Nanobody mutations against a Streptomycetaceae anti-sigma factor antagonist

An arginine stands among the leucines and isoleucine of a helix on the target, an anti-sigma factor antagonist from Streptomycetaceae. The binding site joins this greasy patch to neighbouring loops that carry a phenylalanine and several charges.

Target sequence: MAVNGNDFRTAVSRWDGQVTVAITGEIDLATAAELESRVKECLAHRPRRIDLDFAQVRFCDCSGAHTLERLHHQAQEEGVVLKVTDVRAPIVARLFDLSGLADLVDG

Starting nanobody: QVQLVESGGGLVQAGGSLRLSCAASGFTFRGGIFYWYRQAPGKEREWVAAIVISEGIIEYADSVKGRFTISRDNAKNTVYLQMNSLKPEDTAVYYCYVLMRYEYWGQGTQVTVSA

Predicted complex (target, then binder):
Amino acid sequence: MAVNGNDFRTAVSRWDGQVTVAITGEIDLATAAELESRVKECLAHRPRRIDLDFAQVRFCDCSGAHTLERLHHQAQEEGVVLKVTDVRAPIVARLFDLSGLADLVDG
Amino acid sequence: QVQLVESGGGLVQAGGSLRLSCAASGFTFRGGIFYWYRQAPGKEREWVAAIVISEGIIEYADSVKGRFTISRDNAKNTVYLQMNSLKPEDTAVYYCYVLMRYEYWGQGTQVTVSA
Repeated sequence: MAVNGNDFRTAVSRWDGQVTVAITGEIDLATAAELESRVKECLAHRPRRIDLDFAQVRFCDCSGAHTLERLHHQAQEEGVVLKVTDVRAPIVARLFDLSGLADLVDG
Repeated sequence: QVQLVESGGGLVQAGGSLRLSCAASGFTFRGGIFYWYRQAPGKEREWVAAIVISEGIIEYADSVKGRFTISRDNAKNTVYLQMNSLKPEDTAVYYCYVLMRYEYWGQGTQVTVSA
């Protein structure tokens, strides 16, 4: 299903208790719930680790940050390591700094 | 306390221009990210443009790139959105929003673009 105007997509790969969710596009009010739902599906399989690959994420706002906070909290409660990898967009990196999400990045 | 007040909205014909202003009080320009969002009737609020206040890093949504310009005036504690080549699909309530220590939204200003 195409996301209007920003081509938001997720792709999940799994290997040996590890999950990578590759995210493309923009994380905002229109897409944050879809991201949350997809990562919650991954959490239901109780992997050891989920990596959210941000290499193709060009924008993320506070709705995205709130979603990541909720997912991080849920992952911690379930004993799953959740990390954000490969943040390339400078505005996303700055959002993470201001929102206190630095612990999610690399560790 | 941070307050954000938008101004500059109105009715304009397609192809026209408007300049929106967002005057902030309760903070000084330093670390923070300022966003313009818009919300058309019956649609979700969507981002339009963003600026990292201290570094001047700017991003635009694809739908407005090349037509809209975000800028700031530190002396007036104000962020602007210059909107050129306006289209009917730009019709929306435009909101400013700032993330610093806390999150604050303005009340919005209506932009209507007639064919």

All structures and binding outcomes here are computer predictions, not measurements. Nanobody numbering is sequential rather than by an antibody scheme. Mutations are always in the nanobody, and each variant is built on and compared with the template, the best design so far.

The first variant is Val52Gln+Met100Val. Val52 in CDR2 packs against target Ile91 and Arg94, while Met100 in CDR3 grazes target Leu98. The predicted effect is strongly negative, so the starting design remains the template. Gln52 keeps only the Arg94 contact, and nanobody Glu55 loses its salt bridge to that arginine. A longer, polar side chain probably suits Ile91 poorly.

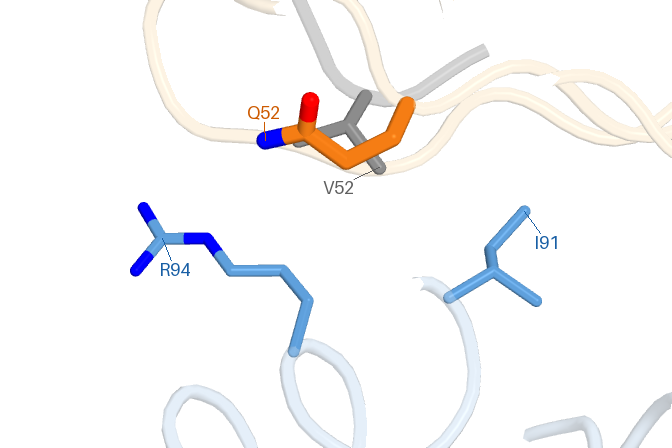
Val52Gln beside target Ile91 and Arg94, with the old side chain gray, the new one orange and target residues blue. These views use one predicted model apiece and draw its polar contacts as dashes; only those that persist from model to model count as bonds in the text.

In Gly31Asp+Phe34Ala+Ile53Val+Met100Thr, Met100 again brushes target Leu98, and the other old residues have no steady contact. The predicted effect is positive, and this variant becomes the template. Asp31 in CDR1 hydrogen bonds to target Arg94 through its backbone, while Thr100 stays marginal. An acid near the arginine may help, but no single mutation can be credited.

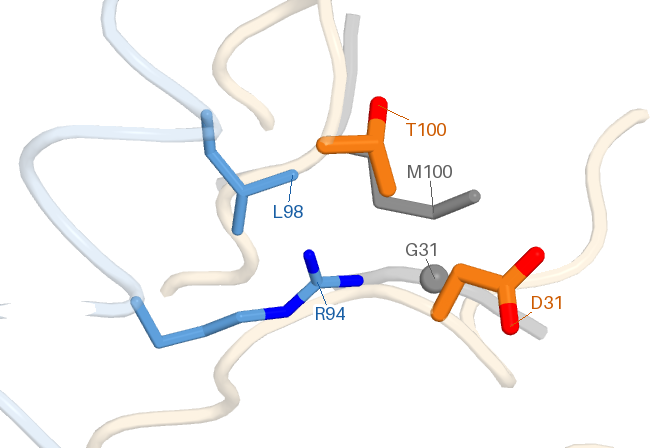
Gly31Asp and Met100Thr with target Arg94 and Leu98.

Ile57Thr+Tyr97Asn+Thr100Ser+Glu103Asp alters CDR2 and CDR3. Ile57 rests on target Pro90, Tyr97 on target Cys62, and Thr100 skims target Leu98, while Glu103 hydrogen bonds to target His66. The predicted effect is neutral, and the template stays. Thr57 still meets Pro90, but Asn97 leaves Cys62 and Asp103 loses the His66 bond. Those contacts seem dispensable, or are offset as nanobody Tyr35 bonds to the target Cys60 backbone and nanobody Leu99 reaches Cys62.

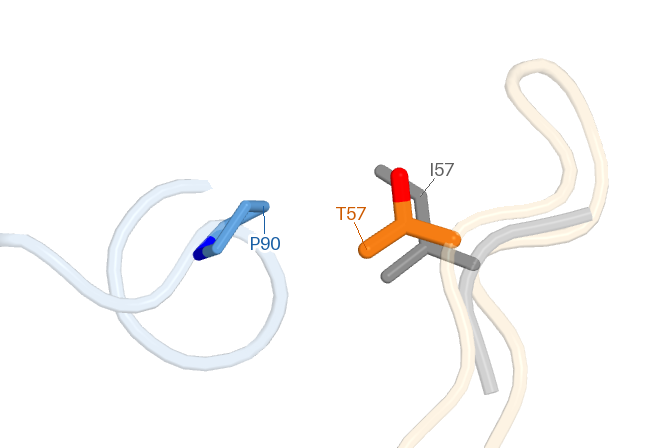
Ile57Thr beside target Pro90.

Ile33Tyr+Tyr97Trp replaces Ile33 of CDR1, which nestles among target Ile91, Arg94, Leu95 and Leu98, and Tyr97, which touches target Cys62. Here the predicted effect is negative, and neither mutation is kept. Trp97 retains Cys62. Tyr33 bonds to the target Cys60 backbone but gives up Arg94 and Leu98, and framework Tyr37 loses its hydrogen bond to target Asp61. The ring may fit the helix less well than isoleucine.

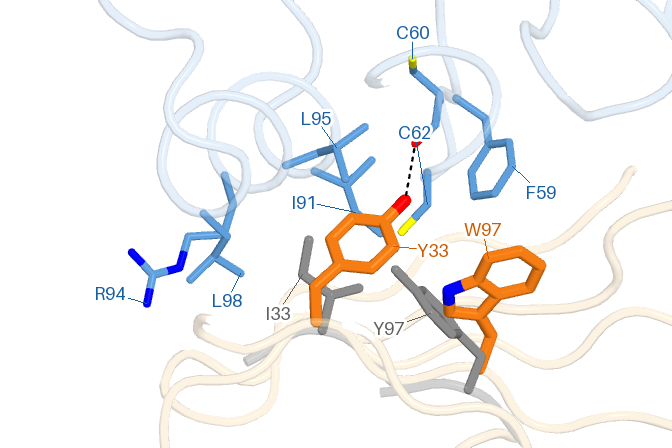
Ile33Tyr and Tyr97Trp with target Cys60, Cys62, Ile91, Arg94, Leu95 and Leu98.

Next is Ala50Leu+Ile57Val+Leu99Met+Glu103Leu. Ala50 in CDR2 lightly touches target Phe59 and Ile91, Ile57 and Leu99 pack against target Pro90 and Leu98 respectively, and Glu103 bonds to target His66. The template stands, as the predicted effect is strongly negative. No reliable binding pose emerges, so crowding at position 50 is only a guess.

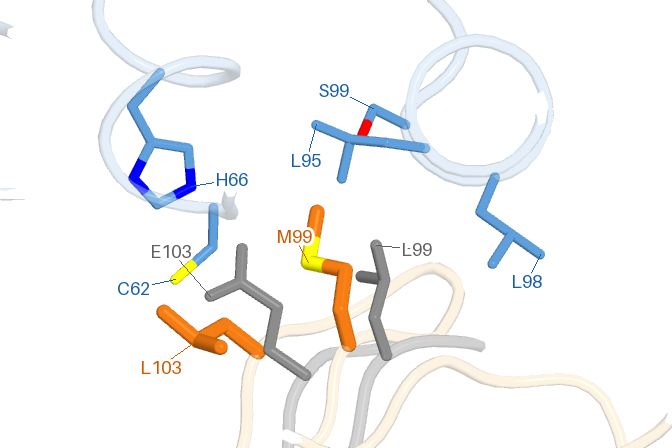
Leu99Met and Glu103Leu with target Cys62, His66, Leu95, Leu98 and Ser99.

Asp31Met+Val52Thr+Leu99Phe+Thr100Gly changes the residue whose backbone binds target Arg94, the valine on target Ile91 and Arg94, the leucine on target Leu98 and the threonine at its edge. The predicted effect is negative, and the variant is dropped. Met31 keeps the backbone bond, which evidently needs no aspartate. Phe99 spreads over target Cys62, Leu95, Leu98 and Ser99, but Thr52 loses Ile91. That loss may outweigh the wider packing.

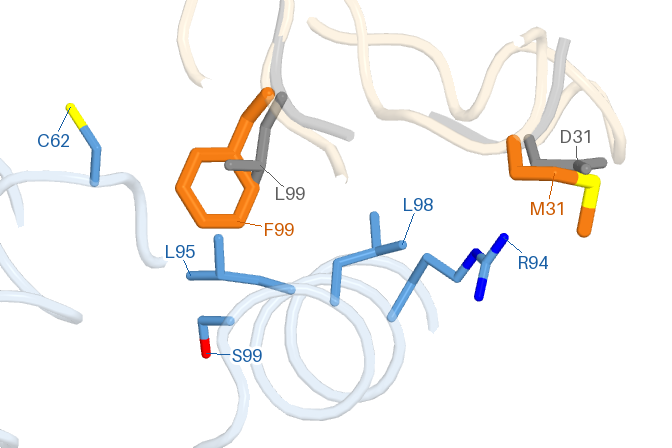
Leu99Phe and Asp31Met with target Cys62, Arg94, Leu95, Leu98 and Ser99.

Ile33Pro+Val52Phe+Glu59Asn+Leu99Tyr acts along the target helix, where nanobody Ile33, Val52 and Glu59 all touch Ile91 and nanobody Leu99 covers Leu98. With a strongly negative predicted effect, it is discarded. The model cannot place this variant with confidence. Proline may distort CDR1, and the new rings may be too bulky.

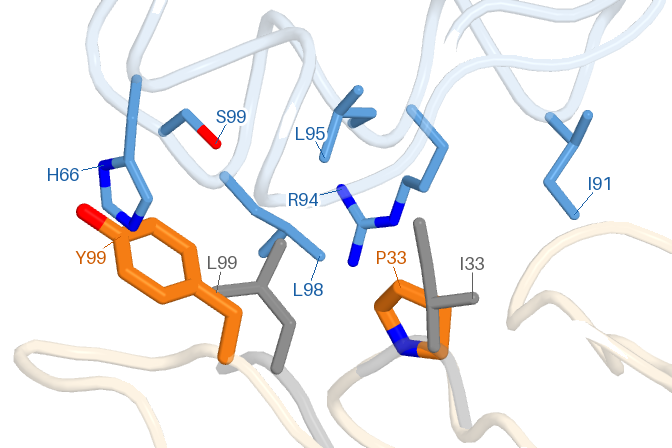
Leu99Tyr and Ile33Pro laid onto the template's pose, with target His66, Ile91, Arg94, Leu95, Leu98 and Ser99.

In Gly32Met+Ala50Ile+Ile57Trp+Thr100Trp, the old Gly32 and Thr100 graze target Leu98, Ala50 grazes target Phe59 and Ile91, and Ile57 lies on target Pro90. The predicted effect is strongly negative, leaving the template unchanged. No dependable pose is found. Every replacement is larger, so a lack of room is plausible.

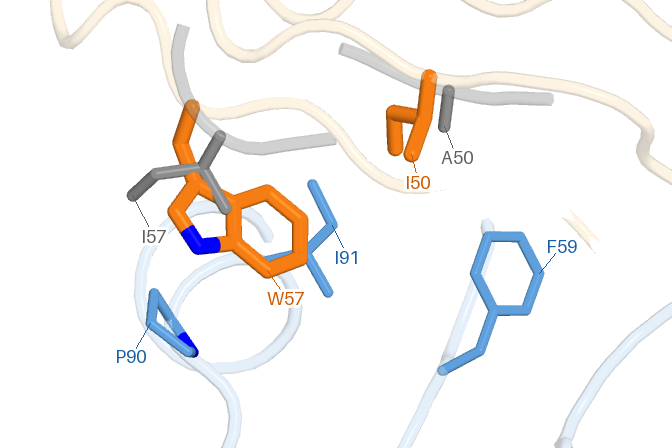
Ile57Trp and Ala50Ile with target Phe59, Pro90 and Ile91.

Gly32Met+Val52Asn+Tyr97Trp+Leu99Phe spans all the CDRs. Gly32 borders target Leu98, Leu99 packs against it, Val52 meets target Ile91 and Arg94, and Tyr97 meets target Cys62. Nothing is kept, because the predicted effect is strongly negative. The pose is uncertain. Trp97 and Phe99 each allowed a pose earlier, which casts suspicion on Met32, Asn52 or the combination.

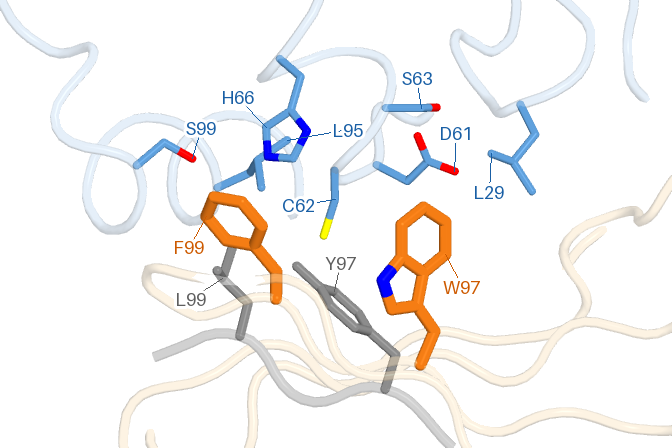
Leu99Phe and Tyr97Trp with target Leu29, Asp61, Cys62, His66, Leu95 and Ser99.

Arg30Ile+Ile57Ala replaces Arg30 in CDR1, which has no lasting contact, and Ile57, which sits on target Pro90. The predicted effect is positive, making this the new template. Ile30 stays clear of the target and Ala57 still reaches Pro90. Nanobody Glu59 regains a salt bridge to target Arg58 seen in the starting design, while nanobody Ile33 slips off target Ile91. A smaller residue at 57 may let CDR2 settle, though removing the positive charge at 30 could also matter.

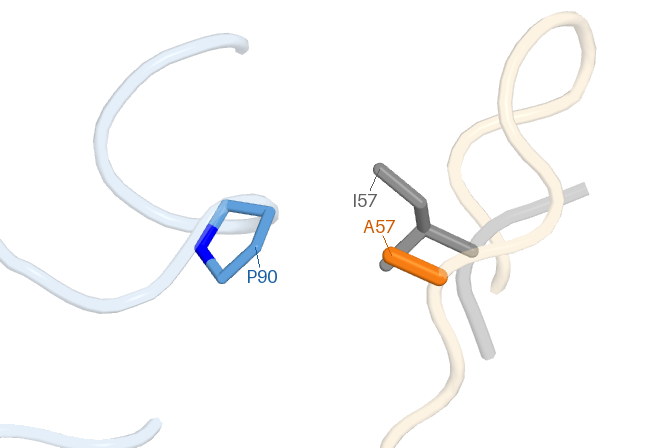
Ile57Ala beside target Pro90.

Gly32Asp+Tyr35Leu+Glu59Pro+Tyr97Ser follows. Gly32 skirts target Arg94 and Leu98, Tyr35 packs against target Phe59 and Asp61, Glu59 pairs with target Arg58 and touches target Ile91, and Tyr97 brushes target Cys62. A strongly negative predicted effect leaves the template in place. No convincing pose forms, perhaps because both the Tyr35 ring and the salt bridge are gone.

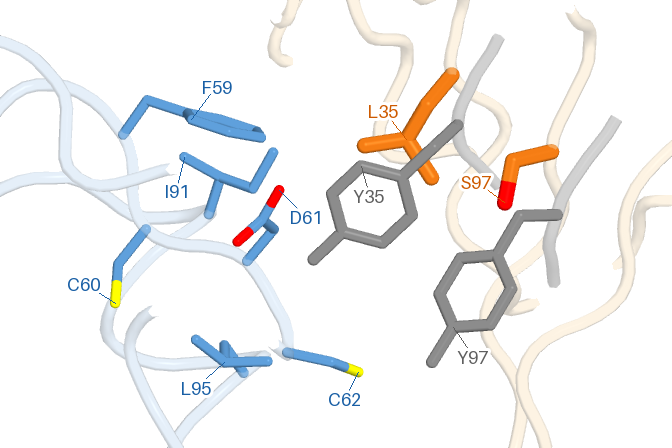
Tyr35Leu and Tyr97Ser with target Phe59, Cys60, Asp61, Cys62, Ile91 and Leu95.

Val52Thr+Leu99Arg exchanges the valine on target Ile91 and Arg94 and the leucine on target Leu98. The predicted effect is strongly negative, and the pair is set aside. The model finds no trustworthy pose. Thr52 allowed one before, so a charge pressed against the target's leucines is the likelier cause.

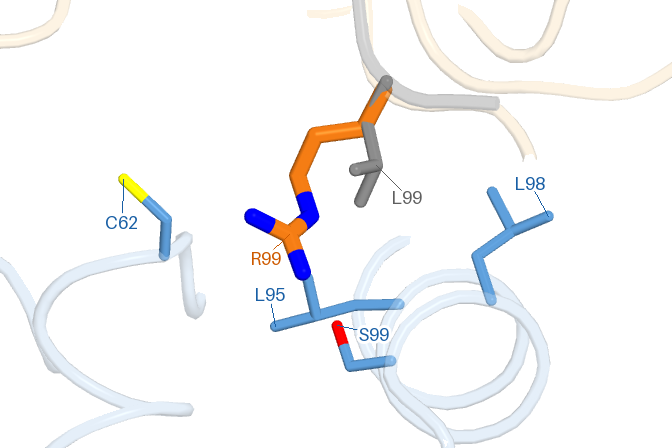
Leu99Arg laid onto the template's pose, with target Cys62, Leu95, Leu98 and Ser99.

Ala50Met+Val52Leu changes the alanine just touching target Phe59 and Ile91 and the valine packed against target Ile91 and Arg94. Its predicted effect is strongly negative, so the template holds. Met50 packs against Phe59 and Ile91, while Leu52 trades Ile91 for target Pro90. Nanobody Ala57 leaves Pro90, and framework Trp47 loses its hydrogen bond to target Glu26. The extra bulk probably shifts the nanobody.

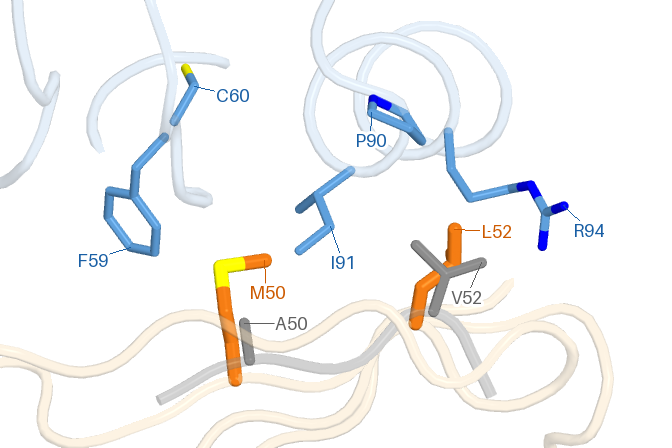
Val52Leu and Ala50Met with target Phe59, Pro90, Ile91 and Arg94.

In Ile33Val+Glu59Lys+Leu99Val+Arg101Ser, the old Ile33 contacts target Arg94, Leu95 and Leu98, and Glu59 contacts target Arg58 and Ile91. Leu99 packs against Leu98, which Arg101 only brushes. The predicted effect is strongly negative, and none of these is retained. Val99 adds Leu95, but Val33 loses both leucines and Ser101 has no steady contact. Lys59 faces Arg58 with a like charge, and framework Asp62 loses its own salt bridge there. Repulsion and thinner packing probably both contribute.

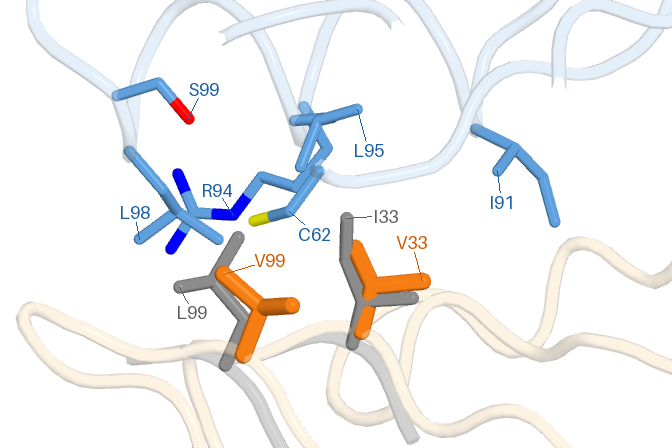
Ile33Val and Leu99Val with target Cys62, Ile91, Arg94, Leu95, Leu98 and Ser99.

Phe29Ile+Ile58Thr alters CDR1 and CDR2 residues that make no stable contact. The predicted effect is neutral, so the template is kept. The replacements also stay off the target, which likely explains the result, and only the contact of nanobody Asp62 with target Gly5 is lost.

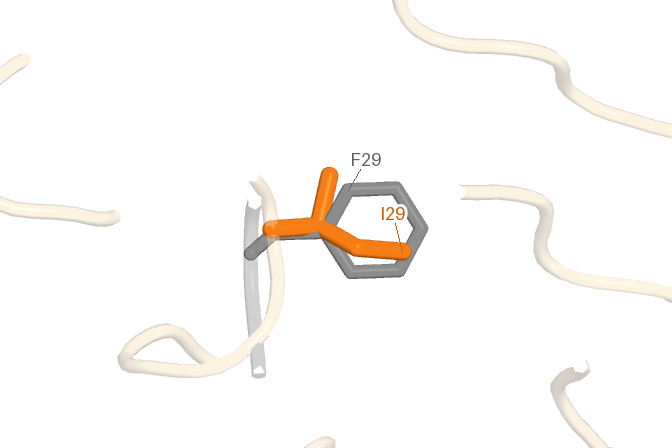
Phe29Ile, with no target residue close enough to be drawn.

Tyr35Val+Val52Met+Glu55Asp+Glu103Leu replaces Tyr35 on target Phe59 and Asp61, Val52 on target Ile91 and Arg94, Glu55 in its salt bridge with Arg94, and Glu103 at the fringe of target His66. The predicted effect is strongly negative, and the template remains. Leu103 reaches target Cys62, but Val35 loses Asp61, Met52 moves from Ile91 to target Pro90, and nanobody Trp47 loses its bond to target Glu26. Asp55 loses the salt bridge, probably because it is too short.

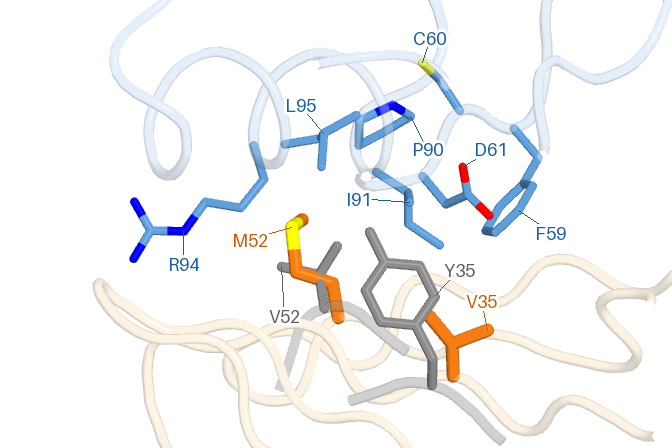
Val52Met and Tyr35Val with target Phe59, Asp61, Pro90, Ile91 and Arg94.

The best design overall carries Arg30Ile+Gly31Asp+Phe34Ala+Ile53Val+Ile57Ala+Met100Thr. Its predicted effect relative to the start is strongly positive, with moderate confidence in the modelled interface.

Final nanobody: QVQLVESGGGLVQAGGSLRLSCAASGFTFIDGIAYWYRQAPGKEREWVAAIVVSEGAIEYADSVKGRFTISRDNAKNTVYLQMNSLKPEDTAVYYCYVLTRYEYWGQGTQVTVSA

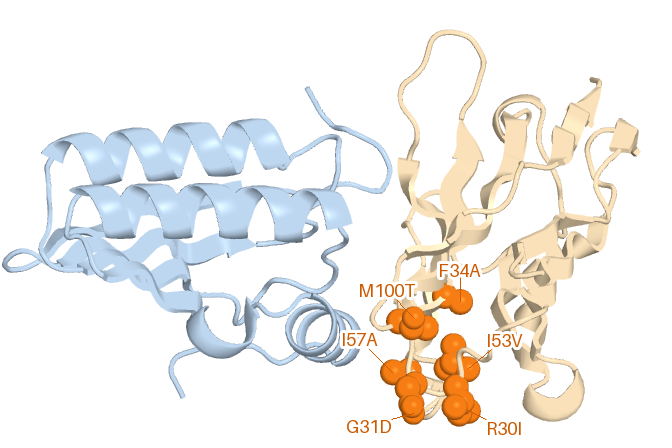
The final complex, with the target pale blue, the nanobody pale orange and side chains that differ from the start as orange spheres.

The predictions favor modestly sized aliphatic side chains against the target helix: nanobody Ile33 on Arg94, Leu95 and Leu98, Val52 on Ile91 and Arg94, Leu99 on Leu98, and a small Ala57 on Pro90. They favor acids facing the target's arginines, with nanobody Glu55 at Arg94 and nanobody Glu59 and Asp62 at Arg58. Against the target loops, they keep the aromatic nanobody residues Tyr35, Tyr37 and Trp47, which cover Phe59 and hydrogen bond to Asp61, Glu26 and Asp28.

Since mutations always come in groups, the cautions are inferences. The predictions disfavor enlarging nanobody Gly32 or Ala50, replacing Ile33, Tyr35, Val52 or Leu99, and placing positive charge opposite target Arg58 or Leu98. They favor keeping this core and making changes around its edge.